Biochemist: The target is a YD repeat-containing protein from Kitasatospora, possibly just one domain of it.

Target sequence: MKSADTEFTGGPLDGRVLPVLLGMTHSVPKVYRVPVPAHGDTPATTLVYRRAKEYGPKGRYRWRYEYDPEG

Starting nanobody, numbered sequentially: QVQLVESGGGSVQAGGSLRLSCAASGNIGSNFTRGWFRQGPGKEREGVASIRSRSGKTYYTDSVKGRFTISQDNAKNTIYLQMNSLKPEDTAMYFCAGADHDYDDDGEDVITQYWGRGTQVTVSS

The two are predicted to dock like this:
Amino acid sequence: MKSADTEFTGGPLDGRVLPVLLGMTHSVPKVYRVPVPAHGDTPATTLVYRRAKEYGPKGRYRWRYEYDPEG
Amino acid sequence: QVQLVESGGGSVQAGGSLRLSCAASGNIGSNFTRGWFRQGPGKEREGVASIRSRSGKTYYTDSVKGRFTISQDNAKNTIYLQMNSLKPEDTAMYFCAGADHDYDDDGEDVITQYWGRGTQVTVSS
């Protein structure tokens, strides 16, 4: 099984690079969900990140995940 | 909701063995993939080994081939990592990870990825 090191921007994972598990595809999924269990008085929630292009200086891009605070 | 709980970490001399366990609680789907990742001091998290629940097919990073064996017990919703011939460079926090791949109501591909809290493995020379 392969993974792709992918940068996360915004929200609780801002600035992190995490391995995203790939199924049989060669690219990361469009939507990345992170379940967060209930903690104290805070109910369980799910963080949502959406795939976006990050362009480099020569116009090539790579995928990154950007936080969607509305889910 | 799925929770992943690692156990079996500890300290061992180089050449020794440890067995890690990762139990999953909750309802995991048939396409659930689980694996082990590790993070050494000052390094980013890297893949170690994985197993596909349905087929039993395994994958290993090159640095652990021949020394580490991943296995599963689907009746217990648990995967294992048998680590033999341990080296000081294997010292790391080891994380269990799991993922469901699916599609949302708009037809977009979605991953839900779970991480355990990690278990420390320390290998002394």

Structural biologist: Every structure and binding effect here is computed, not measured.

Biochemist: The first step changes the binder's I to Y at position 111, T to D at 112 and Q to I at 113. Should I worry about binding?

Structural biologist: Yes, it is predicted to worsen sharply, with no reliable pose. This part of CDR3 normally pairs backbones with target V31 and R33, while I111 rests against target L21, P29 and Y32. Tyrosine may crowd that patch, and isoleucine lacks glutamine's hydrogen-bonding amide.

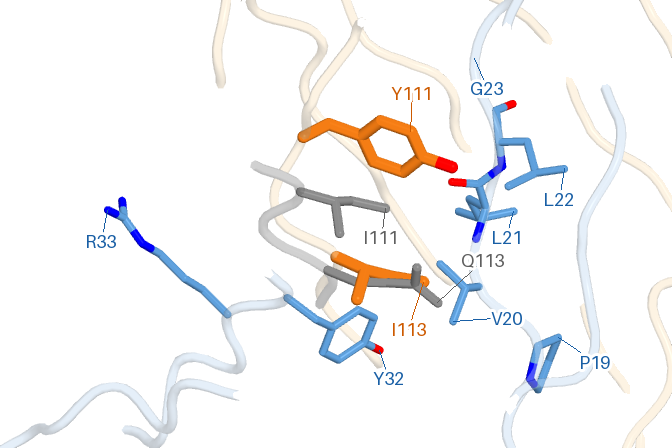
I to Y at 111 and Q to I at 113, overlaid on the earlier pose near target L21 and Y32, with old side chains gray, new orange and target blue. Throughout, dashed lines are the polar contacts of just the one model drawn; the description keeps to bonds found in a majority of the models.

Biochemist: Does Y to H at position 59, A to D at 99 and D to N at 109 bind more or less avidly than the incumbent?

Structural biologist: Far less avidly, by prediction, and no placement is convincing. The original residues touch target M1, L21 and P29 respectively. Putting a charge against greasy L21 could be costly, though any of the three may contribute.

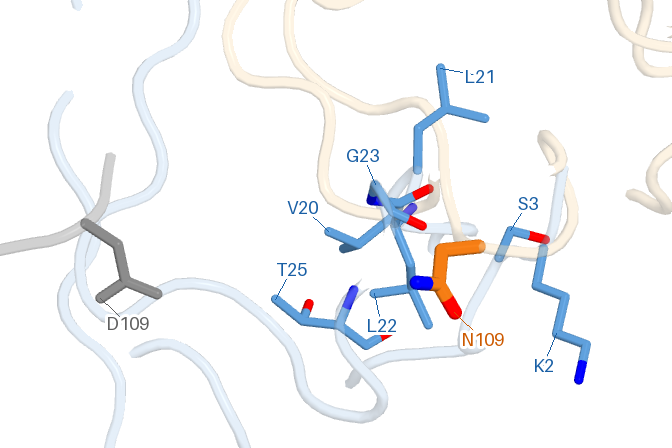
D to N at 109, overlaid on the earlier pose, with target L21, G23 and T25.

Biochemist: Quick check on R to D at position 52 with I to Q at 111: gain, loss or wash?

Structural biologist: A predicted loss, with a shifted pose. Binder R52 only grazes the target, and aspartate makes no lasting contact. Q111 keeps the backbone pairing but leaves target L21 and Y32, suggesting that an amide suits this hydrophobic patch poorly.

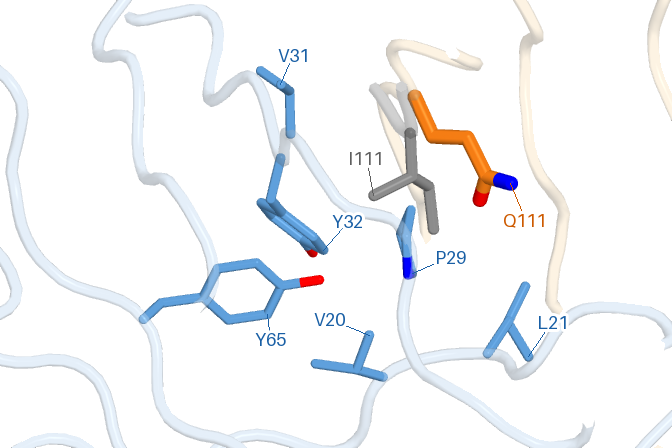
I to Q at 111, with target L21, P29 and Y32.

Biochemist: Might V to T at position 110, again with I to Q at 111, wreck binding?

Structural biologist: It is expected to weaken. T110 touches target V31 and R33 just as valine does, but Q111 again gives up L21 and Y32. The repetition points toward the glutamine.

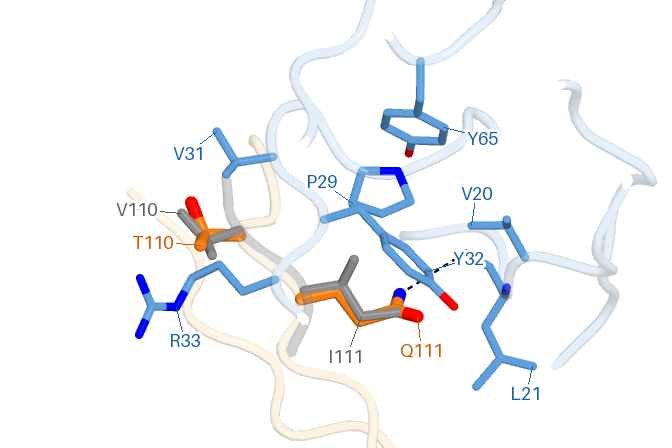
V to T at 110 and I to Q at 111, with target V31, Y32 and R33.

Biochemist: Is binding tighter or looser with T to I at position 33, D to L at 104 and T to R at 112?

Structural biologist: Much looser in the model, which finds no dependable arrangement. Binder T33 meets target M1, and D104 hardly reaches the target. T112 lies against target R33 and P35, where another arginine could be repelled.

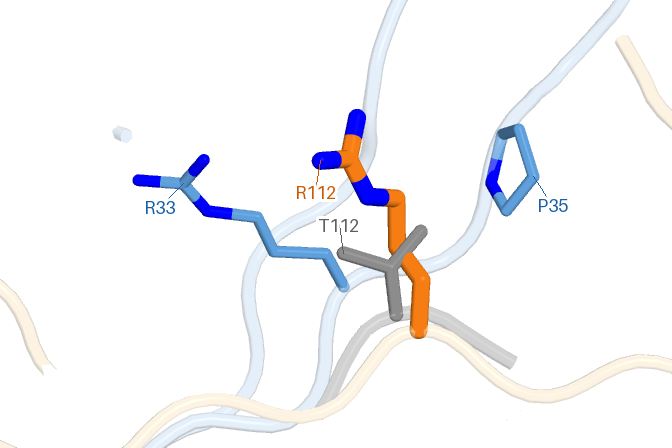
T to R at 112, with target R33 and P35.

Biochemist: T to E at position 33 and S to G at 50: gain, loss or wash?

Structural biologist: A predicted wash, so the incumbent stays. Both positions now merely brush target M1, and binder S50's hydrogen bond to its backbone disappears. Those contacts seem dispensable.

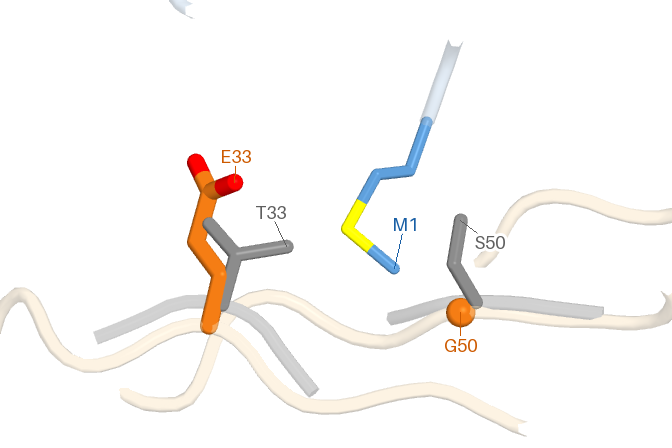
T to E at 33 and S to G at 50, beside target M1.

Biochemist: Is T to N at position 33 with I to D at 111 cause for concern?

Structural biologist: Yes, computed binding collapses, leaving no trustworthy pose. Since position 33 tolerates losing its hold on target M1, I suspect the aspartate, which would bury a charge among target L21, P29 and Y32.

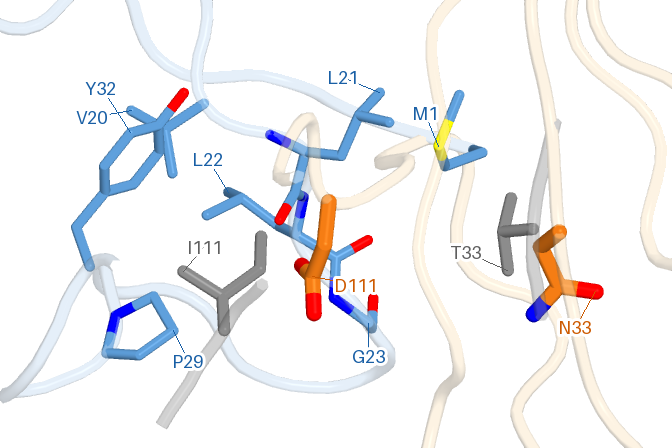
T to N at 33 and I to D at 111, overlaid on the earlier pose, with target M1, L21 and Y32.

Biochemist: More avid or less with V to L at position 110 and T to D at 112?

Structural biologist: Far less, the prediction says, with no settled pose. The original residues flank target R33, which might seem to welcome aspartate. But both branch at the beta carbon, favoring an extended strand, and their replacements don't. That may matter more here.

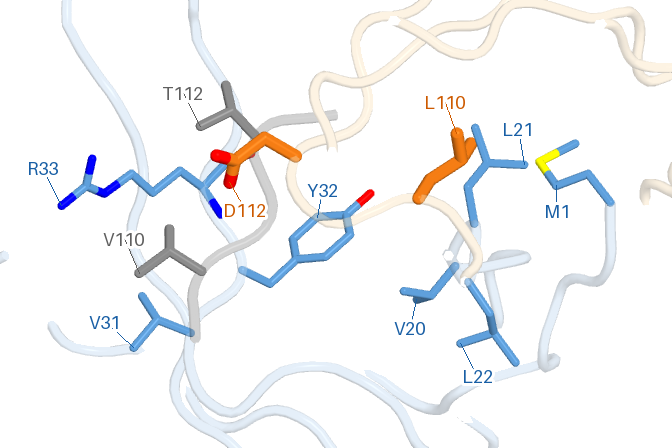
V to L at 110 and T to D at 112, overlaid on the earlier pose, with target V31 and R33.

Biochemist: Gain, loss or wash for S to W at position 50 and I to W at 111?

Structural biologist: A large predicted loss, without a credible complex. Binder S50 sits against target M1, and I111 between target L21 and Y32. Tryptophan is hydrophobic, but probably too bulky at one or both sites.

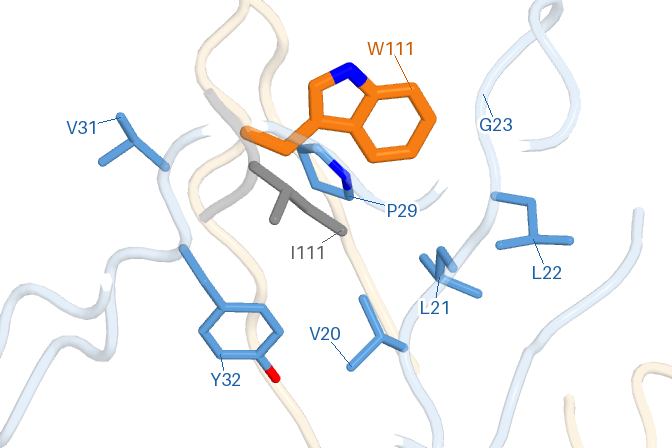
I to W at 111, with target L21, P29 and Y32.

Biochemist: I'm worried about D to E at position 109 with V to T at 110. Should I be?

Structural biologist: No, binding is predicted to improve, and this becomes the incumbent. E109 keeps the backbone pairing with target K30 and V31 and adds a hydrogen bond to target T25, plausibly through its longer reach. T110 retains valine's contacts and branched shape.

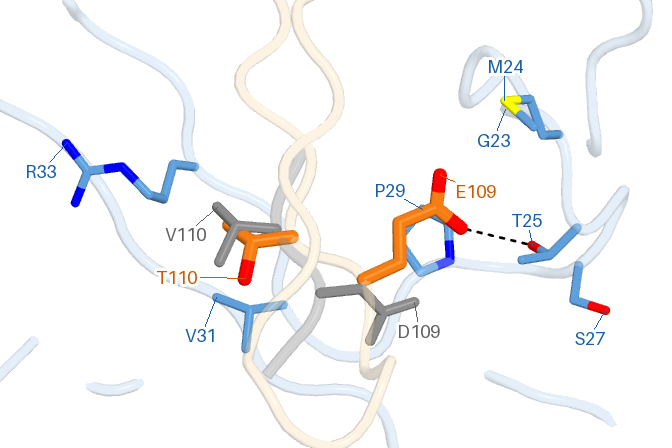
D to E at 109 and V to T at 110, with target T25, V31 and R33.

Biochemist: Does T to V at position 33, D to N at 100 and I to V at 111 bind more or less avidly than that?

Structural biologist: More avidly, by prediction, so all three carry forward. V111 releases target L21 but keeps P29, Y32 and the backbone pairing. Binder V33 leaves target M1 to graze L21, and position 100 makes no stable contact either way. These contacts don't clearly explain the gain.

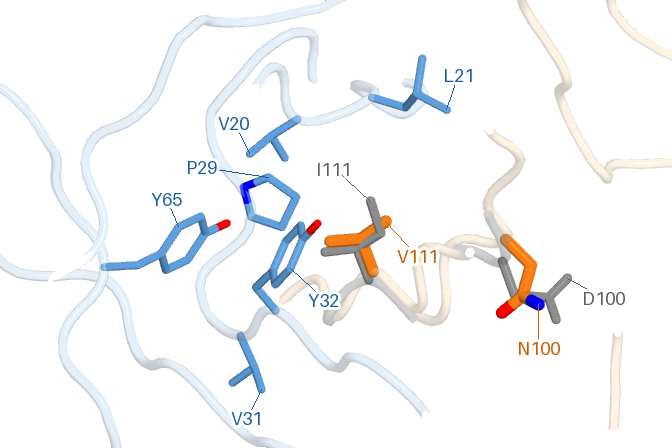
D to N at 100 and I to V at 111, with target L21, P29 and Y32.

Biochemist: Quick check on R to I at position 52 and Y to F at 114: gain, loss or wash?

Structural biologist: A predicted gain, giving a new incumbent. In CDR2, R52 sits near target K2, positive beside positive. Isoleucine removes that likely repulsion and nestles against target M24. F114 touches target P35 as tyrosine does. Binder Y60 also gains backbone pairing with target M1, though some contacts elsewhere lapse.

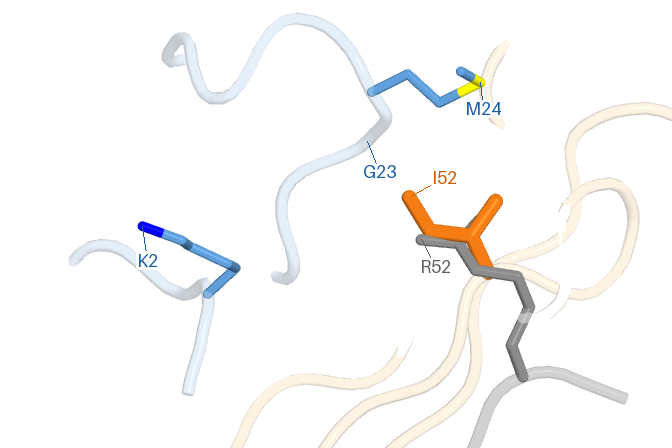
R to I at 52, with target K2, G23 and M24.

Biochemist: Could E to K at position 108, E to I at 109 and F to K at 114 hurt binding?

Structural biologist: Yes, badly, according to a model that can no longer place the binder reliably. Lysine at 108 would face target K30, a like charge. Isoleucine cannot make glutamate's bond to target T25, and the ring against target P35 is gone.

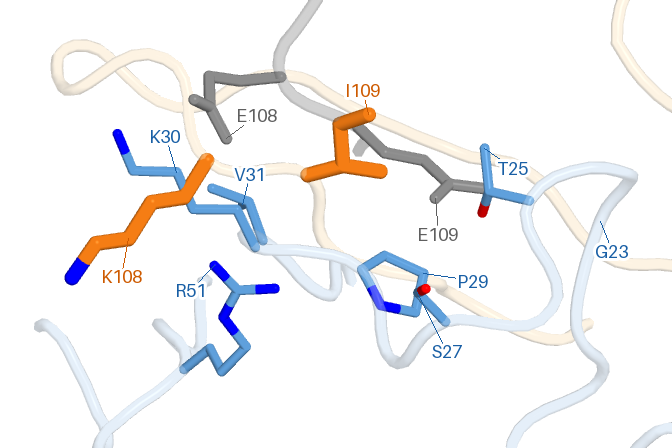
E to K at 108 and E to I at 109, overlaid on the earlier pose, with target T25, K30 and R51.

Biochemist: Stronger or weaker with I to V at position 52, T to I at 110 and T to V at 112?

Structural biologist: Much weaker in prediction, with no clear pose. Valine may fall short of target M24, and both threonines beside target R33 lose their hydroxyls. All three remain beta-branched, so branching alone seems insufficient.

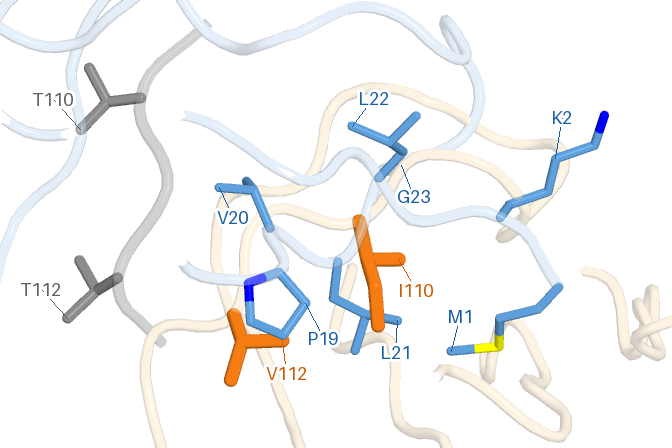
T to I at 110 and T to V at 112, overlaid on the earlier pose, with target P19, V20 and L21.

Biochemist: Y to I at position 59 and V to I at 111: gain, loss or wash?

Structural biologist: A large computed loss. Binder Y59 lies against target M1, K2 and H26 and hydrogen-bonds to H26, and isoleucine keeps none of this. I111 regains target L21 and serves in earlier incumbents, so the missing tyrosine is the likelier cause.

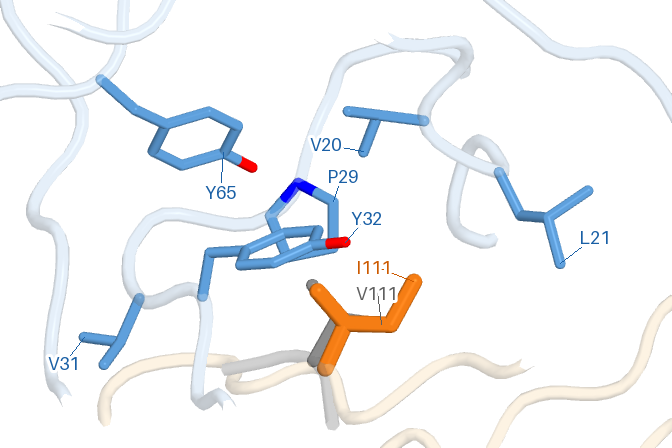
V to I at 111, with target L21, P29 and Y32.

Biochemist: Should T to V at position 110 with T to G at 112 worry me?

Structural biologist: Yes, predicted binding falls steeply and the pose becomes uncertain. Valine at 110 works in the starting design, which points toward glycine. It has no side chain for target R33 and P35, and may loosen the strand.

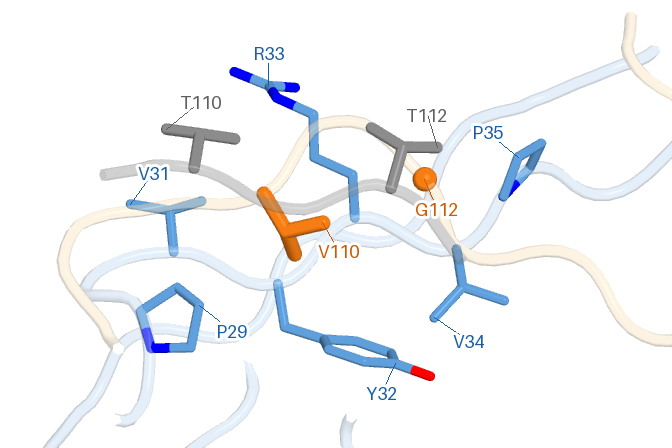
T to V at 110 and T to G at 112, overlaid on the earlier pose, with target V31, R33 and P35.

Biochemist: Does R to M at position 34 with V to A at 111 bind more or less avidly?

Structural biologist: Far less avidly, as modelled. Position 34 only skims target L21 with either residue. A111 keeps the backbone pairing but loses target Y32, perhaps leaving a gap. Binder I52 also loses target M24, and new salt bridges to target K30 and R51 apparently don't compensate.

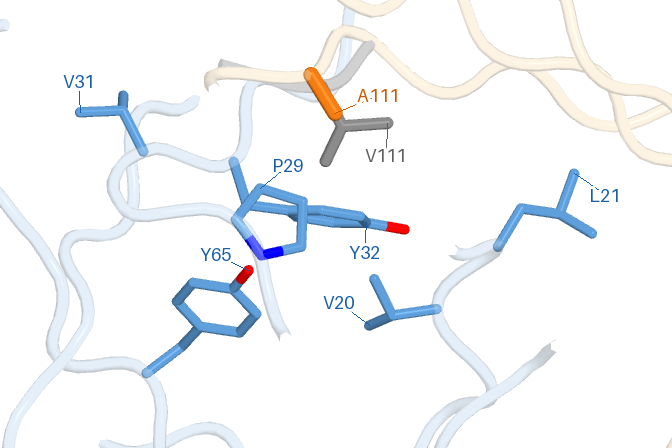
V to A at 111, with target P29, V31 and Y32.

Biochemist: Gain, loss or wash for Y to F at position 103 and T to N at 110?

Structural biologist: A predicted loss. F103 still touches target T25. N110 adds a hydrogen bond to the backbone of target V31 but lets go of R33, and binder I52 slips off target M24. The new bond may not repay the lost packing.

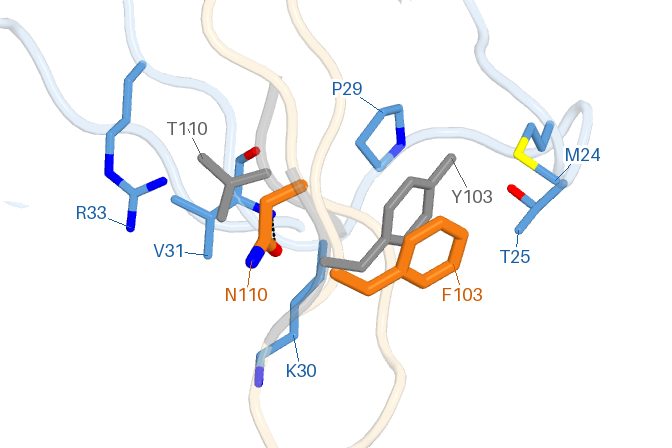
Y to F at 103 and T to N at 110, with target T25, V31 and R33.

Biochemist: Might A to I at position 99, E to P at 108 and T to R at 110 damage binding?

Structural biologist: Yes, severely in the prediction, with no believable pose. Isoleucine could crowd target L21, proline constrains the backbone beside target K30, and arginine brings positive charge to target R33. Their effects can't be separated.

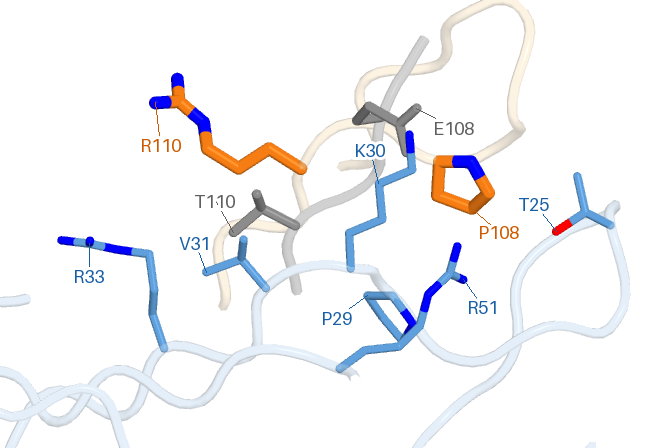
E to P at 108 and T to R at 110, overlaid on the earlier pose, with target K30, V31 and R33.

Biochemist: Which design comes out best?

Structural biologist: The incumbent from step 12, which has a confidently modelled interface and is predicted to bind far better than the start. Its substitutions leave V33, I52, N100, E109, T110, V111 and F114.

Final sequence: QVQLVESGGGSVQAGGSLRLSCAASGNIGSNFVRGWFRQGPGKEREGVASIISRSGKTYYTDSVKGRFTISQDNAKNTIYLQMNSLKPEDTAMYFCAGANHDYDDDGEETVTQFWGRGTQVTVSS

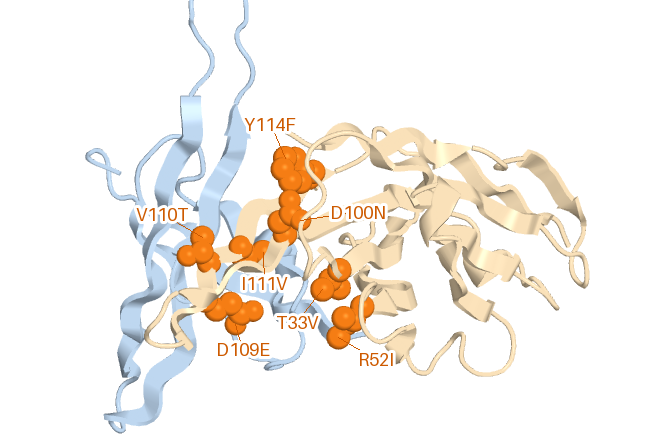
The final complex, with the target pale blue, the binder pale orange and side chains that differ from the start as orange spheres.

Biochemist: So what does this target want from a binder?

Structural biologist: The predictions favor an extended CDR3 whose positions 109 and 111 pair backbones with target K30, V31 and R33. They favor glutamate at 109 to reach target T25, threonine at 110 and 112 beside target R33, and valine or isoleucine at 111 against target P29 and Y32. Binder H101 and Q113 hydrogen-bond to the backbone around target L21, and an aromatic ring at 114 covers target P35.

Outside CDR3, they favor isoleucine at 52 against target M24 and tyrosine at 59 beside target H26, while framework F37 and W115 cover target P19.

They disfavor aromatic, polar or tiny residues at 111, replacing T112, and positive charge facing target K2, K30 or R33. Since the substitutions all come in groups, each of these preferences is an inference.